How does a binder grip a surface that mixes helices, an exposed loop and the edge of a β-strand? This site on the putative pre-16S rRNA nuclease of Helicobacter places backbone groups, charges and hydrophobic side chains close together, and a nanobody has to accommodate them all.

Target sequence: MQSILALDIGLKRIGIAKSIHNIPIPLPPILRKNRNQAAKEVSQVICDSKIQTLIVGIPKESETAAEMERRIKHFVALLEIPDNIKIHFVDESFSSFEALQRMQGSKKSKKKDGTLDSLAAMIILERFLMSQK

Starting nanobody: QVQLVESGGGLVQAGGSLRLSCAASGFTVYDNSMRWYRQAPGKEREWVAAIIAGSDETYYADSVKGRFTISRDNAKNTVYLQMNSLKPEDTAVYYCNVLIEQPSGLVDQYWGQGTQVTVSA

A model of the two together, with the target as the first chain:
Amino acid sequence: MQSILALDIGLKRIGIAKSIHNIPIPLPPILRKNRNQAAKEVSQVICDSKIQTLIVGIPKESETAAEMERRIKHFVALLEIPDNIKIHFVDESFSSFEALQRMQGSKKSKKKDGTLDSLAAMIILERFLMSQK
Amino acid sequence: QVQLVESGGGLVQAGGSLRLSCAASGFTVYDNSMRWYRQAPGKEREWVAAIIAGSDETYYADSVKGRFTISRDNAKNTVYLQMNSLKPEDTAVYYCNVLIEQPSGLVDQYWGQGTQVTVSA
Repeated sequence: MQSILALDIGLKRIGIAKSIHNIPIPLPPILRKNRNQAAKEVSQVICDSKIQTLIVGIPKESETAAEMERRIKHFVALLEIPDNIKIHFVDESFSSFEALQRMQGSKKSKKKDGTLDSLAAMIILERFLMSQK
Repeated sequence: QVQLVESGGGLVQAGGSLRLSCAASGFTVYDNSMRWYRQAPGKEREWVAAIIAGSDETYYADSVKGRFTISRDNAKNTVYLQMNSLKPEDTAVYYCNVLIEQPSGLVDQYWGQGTQVTVSA
């Protein structure tokens, strides 16, 4: 199976993308109402998606990268991840910026309802898929 | 070589206490987030508690908050789960778990064999 799930763990929202036949598709983001609620919902998506690989974006190149990396890894420590799933932390530097540029190409101004976070997850997944060739 | 060995399970009456231990080798418990999970008969395995790499931050599932305490002893390279005010619904096999990040970004997940906790009414 080549099902892959990508997470972009943000402060208020968690962006999600899934690979279907090697094509990345954005999924609805999960709102972070509290830590345990978000972890439960993400864990359920991981389980329901029947994936072989989970990838999690880690920012490497910002002024807040170390703090964001710590927060992301703290959240991952709360997840229920089945034994058979391979887990990758991947560099997501500028994924949100690239997502915004893609929205500008569609002539739509960005909207802060979570669309950007799922687009960033899709970009993370696209980068990962290209690195596997 | 990574190994996790749980111990300390057993039979206890409701309201009682147990302390589980997870002796680790092949990595340092301070440098890696350590977690406890449990699996009751016929149920999915569920997360119970975590202690975070490089810190003393701890997190708990709502069902055990206030009753269970995760801790570690860096000198013994061991993680503990102190379980107080045990209830019959805490009956499960308890597993120690670690996520270890490789330089490539690959994260390996390791499990112990588990230790049985049985809480009688």

All structures here are computed, and every effect is judged by a structure predictor's score for the interface, with nothing measured in a laboratory. Residues are numbered sequentially along each chain, not by an antibody scheme.

At the start, the binder's CDR3 runs alongside the target strand bearing Ile87, His88 and Phe89. CDR2 meets the helix around target His74, while CDR1 and the framework reach the end of that helix and the loop after it. Each step mutates the incumbent, meaning the best design so far.

The first step changes binder Leu106 to Gly in CDR3, and predicted affinity falls sharply. The leucine rests against target His88, whereas the variant cannot be placed reliably on the target. Glycine removes the side chain and frees the backbone, either of which could unsettle the pairing with the strand.

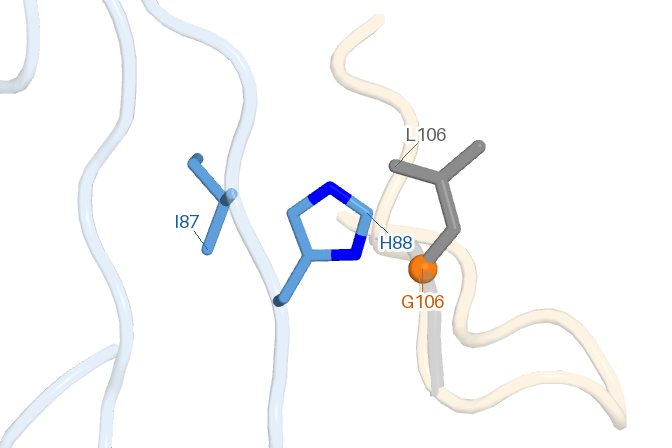
Binder Leu106 to Gly, with the old residue in gray, the new one in orange, and target Ile87 and His88 in blue. In every panel, a dashed line is a polar contact in that particular model; the text follows the consensus of the predictions, so the two can differ.

Binder Arg35 to Val, in CDR1, ranks far worse than the starting design. The arginine lies against target Ala77 and hydrogen-bonds to the backbone of Ala77 and Leu79. With valine, no trustworthy binding mode emerges, plausibly because a short hydrocarbon cannot supply those bonds.

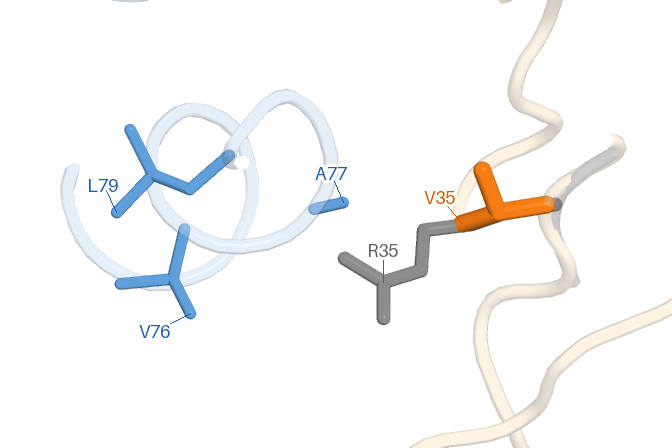
Binder Arg35 to Val, overlaid on the earlier pose beside target Val76, Ala77 and Leu79.

Pairing binder Arg35 to His with Leu99 to Phe is computed to be strongly unfavorable. The complex is too uncertain to read new contacts from. Histidine lacks arginine's reach toward the target backbone, and phenylalanine adds bulk where the CDR3 leucine only grazes target Val76 and Ile87. Either could be responsible.

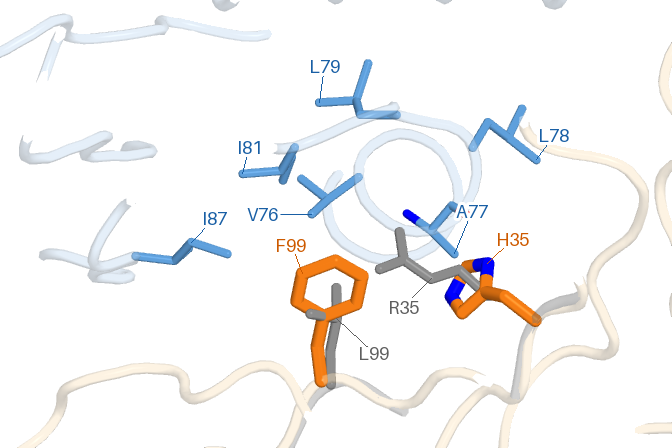
Binder Arg35 to His and Leu99 to Phe, overlaid on the earlier pose near target Val76, Ala77, Leu79 and Ile87.

Next come binder Arg35 to Gly and Glu57 to Phe, together predicted to be very harmful. Glycine gives up arginine's bonds, and phenylalanine cannot reproduce the hydrogen bond from Glu57, in CDR2, to target His74. The variant has no dependable placement, and the two effects cannot be separated.

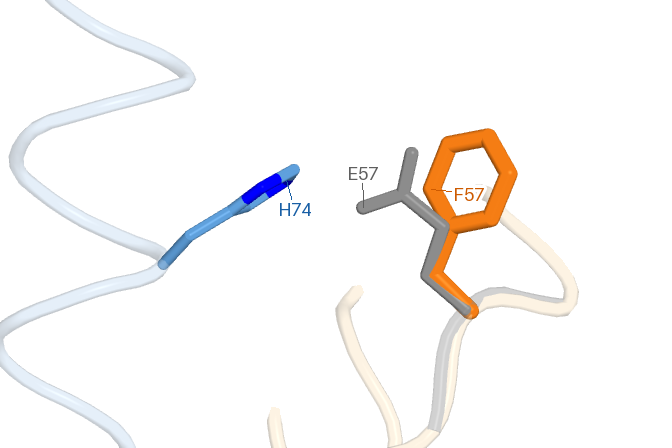
Binder Glu57 to Phe, superimposed on the earlier pose next to target His74.

With binder Leu99 to Ser alone, predicted affinity falls steeply. The docking becomes uncertain, which leucine's faint contact with target Val76 and Ile87 does not explain. Perhaps this hydrophobic side chain supports the shape of CDR3.

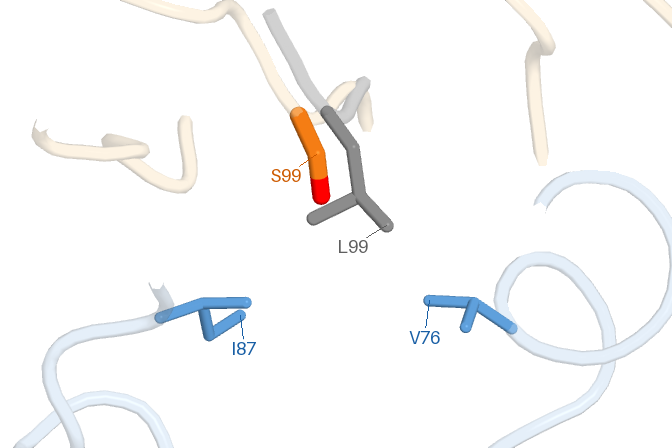
Binder Leu99 to Ser, set on the earlier pose with target Val76 and Ile87.

Binder Leu106 to Met is predicted to be harmless, with no clear gain. Methionine lies against target His88 as leucine does. Set beside the glycine result, this suggests that the position needs a substantial side chain, though not specifically leucine. The starting design remains the incumbent.

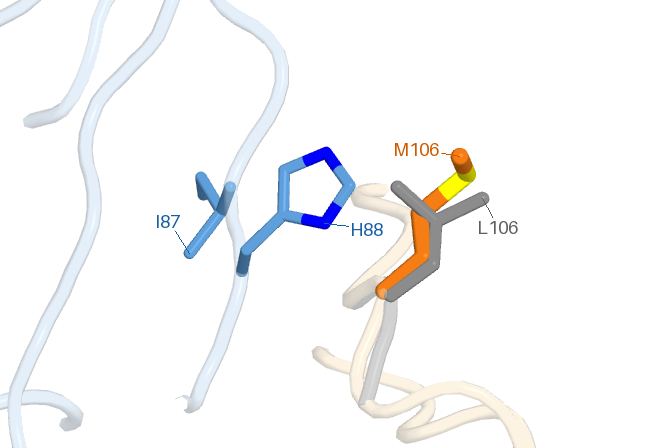
Binder Leu106 to Met beside target Ile87 and His88.

Binder Ile52 to Pro in CDR2, combined with Gly105 to Arg in CDR3, ranks better, and both mutations are carried forward. Proline keeps isoleucine's contact with target His74, against which binder Tyr59 now also rests. Arg105 retains glycine's backbone hydrogen bond with target Phe89, leans on that residue, and adds a salt bridge to target Glu69, despite the nearby positive charges of target Lys60 and Lys73. A close approach between the negative charges of binder Glu101 and target Glu69 also disappears. Better charge matching is a plausible reason, but neither mutation is tested alone.

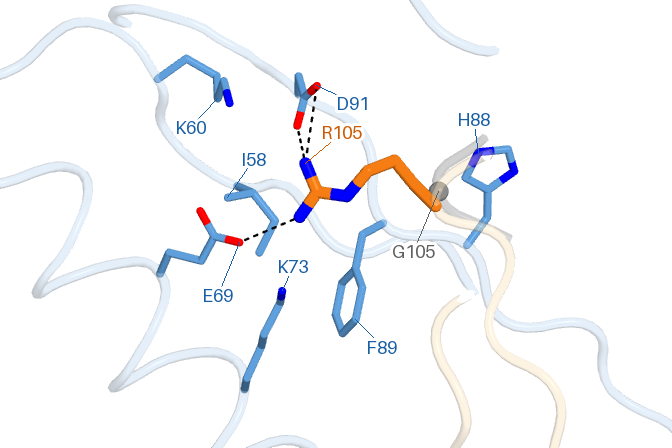
Binder Gly105 to Arg among target Lys60, Glu69, Lys73, Phe89 and Asp91.

On this new incumbent, binder Arg35 to Lys with Tyr59 to Trp is computed to be highly unfavorable. Tyr59, in CDR2, touches the target's own Arg35, His74 and Leu78 and hydrogen-bonds to His74, but the variant gives no reliable complex for comparison. Lysine keeps the charge without arginine's broad array of hydrogen-bond donors, and tryptophan is larger than tyrosine and lacks its hydroxyl. Either difference might matter.

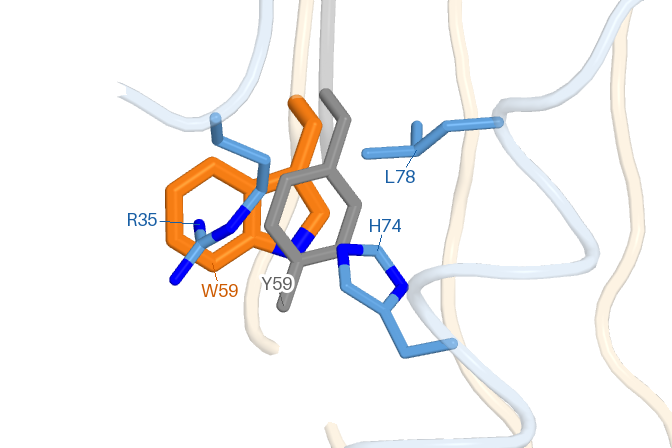
Binder Tyr59 to Trp with target Arg35, His74 and Leu78.

Changing binder Gln109 to Arg in CDR3 makes predicted affinity rise, and the variant becomes the incumbent. Glutamine hydrogen-bonds to the backbone of target Ile81. Arginine extends that bonding to the backbone of target Pro82, Asp83 and Ile85, and nestles against Ile81, Asp83 and Ile87. A long, positive donor probably suits the loop's carbonyl oxygens, enough to outweigh a lost salt bridge between binder Arg45 and target Glu80.

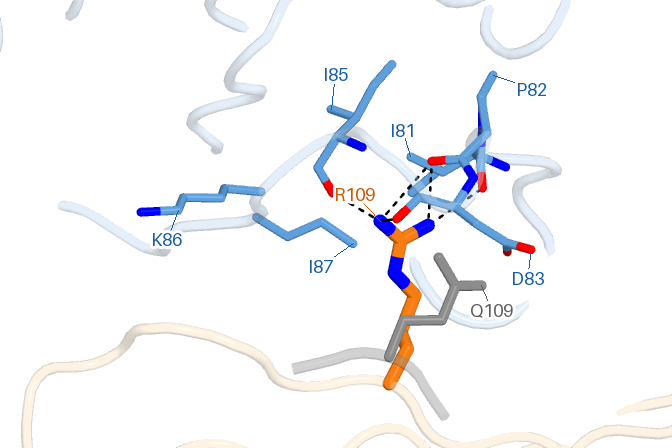
Binder Gln109 to Arg beside target Ile81, Pro82, Asp83, Ile85 and Ile87.

Binder Leu106 to Trp is predicted to be helpful and is kept. Where leucine meets only target His88, tryptophan spreads across target Thr53, Lys86, Ile87, His88 and Phe128, and also hydrogen-bonds to His88. The series suggests that coverage matters: glycine offers none, leucine and methionine some, and the broad indole ring the most.

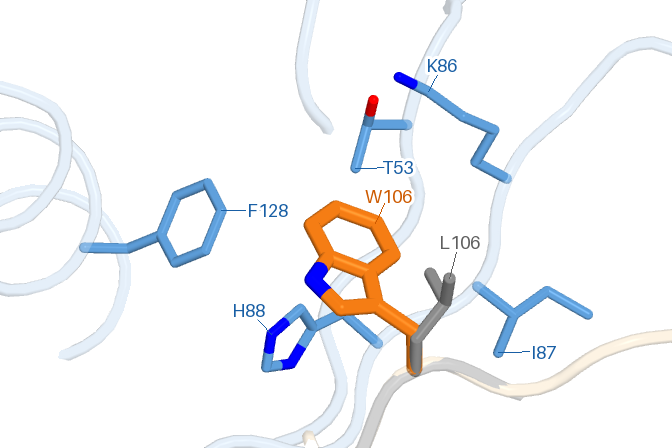
Binder Leu106 to Trp among target Thr53, Lys86, Ile87, His88 and Phe128.

The next step, binder Tyr59 to Ile, ranks far below the incumbent. Isoleucine still touches target Arg35 and Leu78 but loses both the contact and the hydrogen bond with His74. Elsewhere, binder Glu57 trades its salt bridge with target Arg70 for one with target Arg35, and binder Tyr37 and Ala50 lose their contacts with target Glu80 and Ala77, respectively. Tyrosine's reach may hold this whole side in register.

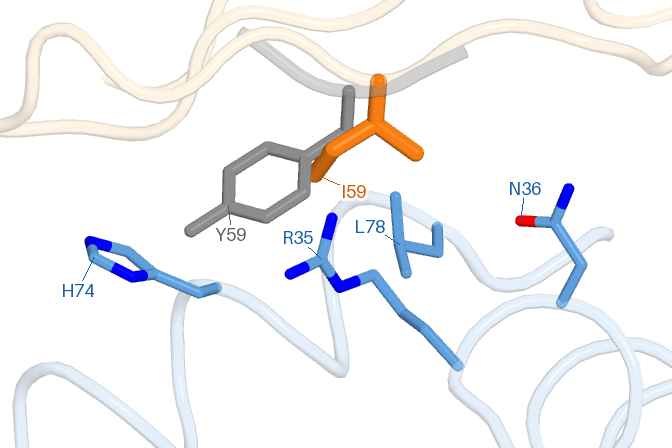
Binder Tyr59 to Ile near target Arg35, Asn36, His74 and Leu78.

When binder Ser55 to Tyr accompanies Tyr59 to His, both in CDR2, predicted affinity falls. Tyr55 settles against target His74, which serine hardly reaches. His59, like isoleucine, keeps target Arg35 and Leu78 but lets go of His74, and the same contacts of binder Tyr37 and Ala50 vanish. This fits a preference for tyrosine at 59, although each mutation's share is unknown. Neither is kept.

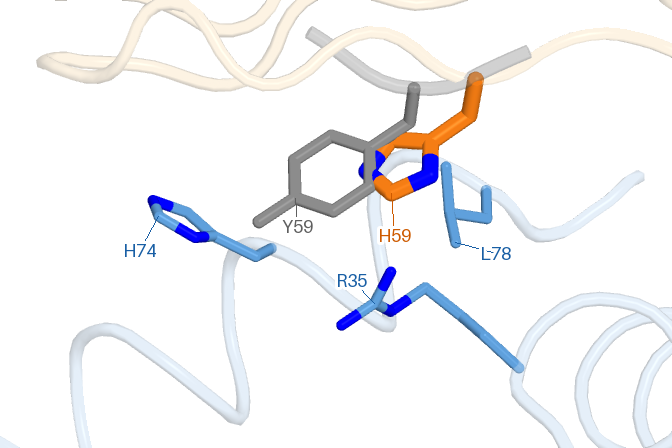
Binder Tyr59 to His with target Arg35, His74 and Leu78.

Binder Val107 to Leu, in CDR3, is about level by the score, so valine stays. Both residues make a backbone hydrogen bond with target Ile87 and sit against Ile87 and Phe89, so the extra carbon seems to add little. A new bond from the backbone of binder Ser104 to target His88 brings no evident benefit.

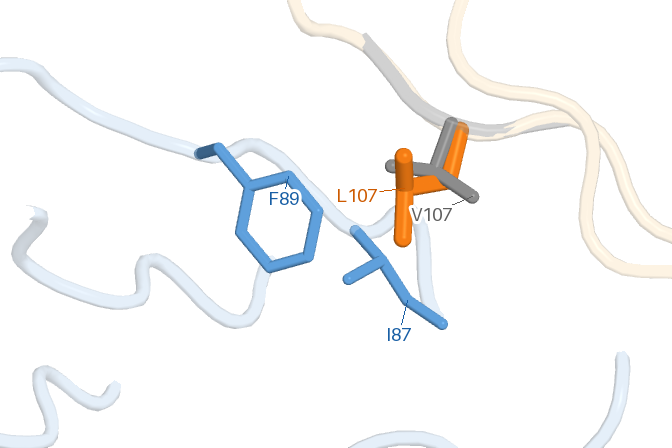
Binder Val107 to Leu beside target Ile87 and Phe89.

Binder Arg109 to Lys leaves predicted affinity essentially unchanged, and the incumbent stands. Lysine preserves the bonds to the backbone of target Ile81, Pro82 and Ile85, loses the one to Asp83, and rests against Asp83 and Ile87. Either long, positive side chain appears to satisfy this loop.

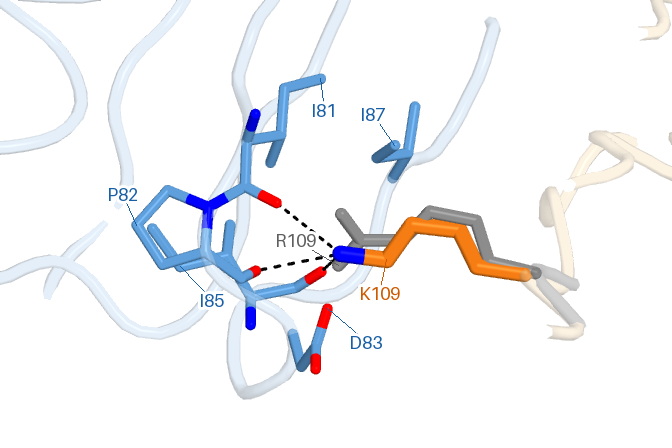
Binder Arg109 to Lys with target Ile81, Pro82, Asp83, Ile85 and Ile87.

Binder Pro52 to Arg is greatly inferior by the score and is discarded. Proline, like the original isoleucine, sits against target His74, while the arginine variant finds no convincing position on the target. A long cation may be too bulky here, or may be repelled by target Arg70 and Arg71.

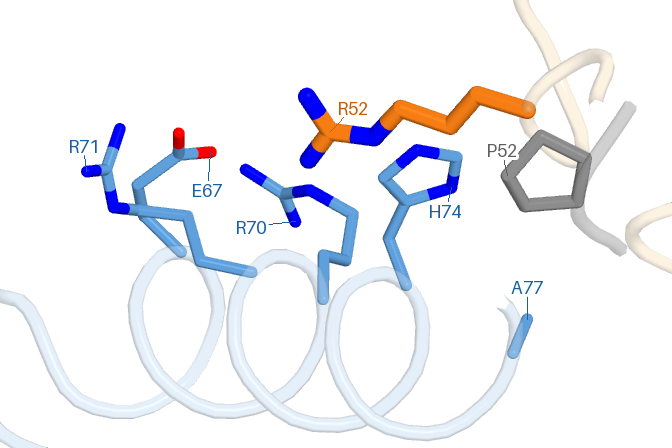
Binder Pro52 to Arg, overlaid on the earlier pose near target Glu67, Arg70, Arg71, His74 and Ala77.

The best design overall carries Ile52 to Pro, Gly105 to Arg, Leu106 to Trp and Gln109 to Arg. It ranks far better than the start, and its interface is predicted with confidence.

Final sequence: QVQLVESGGGLVQAGGSLRLSCAASGFTVYDNSMRWYRQAPGKEREWVAAIPAGSDETYYADSVKGRFTISRDNAKNTVYLQMNSLKPEDTAVYYCNVLIEQPSRWVDRYWGQGTQVTVSA

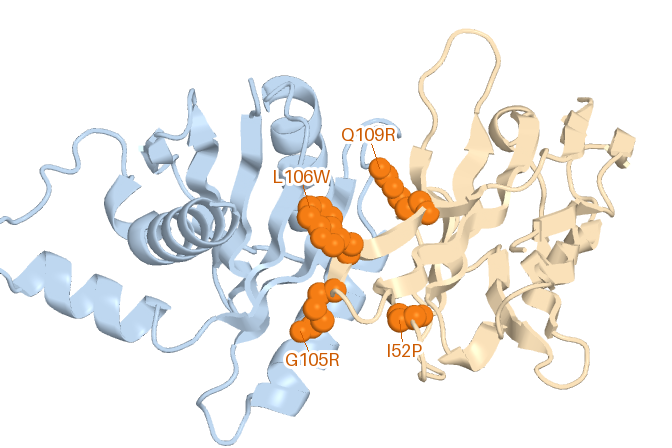
The final complex, with the target in pale blue, the binder in pale orange and the side chains that differ from the start as orange spheres.

The predictions favor a binder whose CDR3 pairs with the target strand through the backbone at positions 105 and 107. They prefer a broad aromatic side chain at binder 106, accept valine or leucine at 107, and reward arginine or lysine at 109, facing the target loop's backbone. Binder Arg105, which ends up bridging to target Glu69 and Asp91, is favored together with Pro52.

On the helical side, the predictions favor keeping binder Arg35 for the backbone of target Ala77 and Leu79, with binder Tyr59 and a compact nonpolar residue at 52 against target His74. They argue against glycine at binder 106, valine at 35, isoleucine at 59 and arginine at 52. They also warn against serine in place of binder Leu99, a residue that appears to matter despite scarcely meeting the target.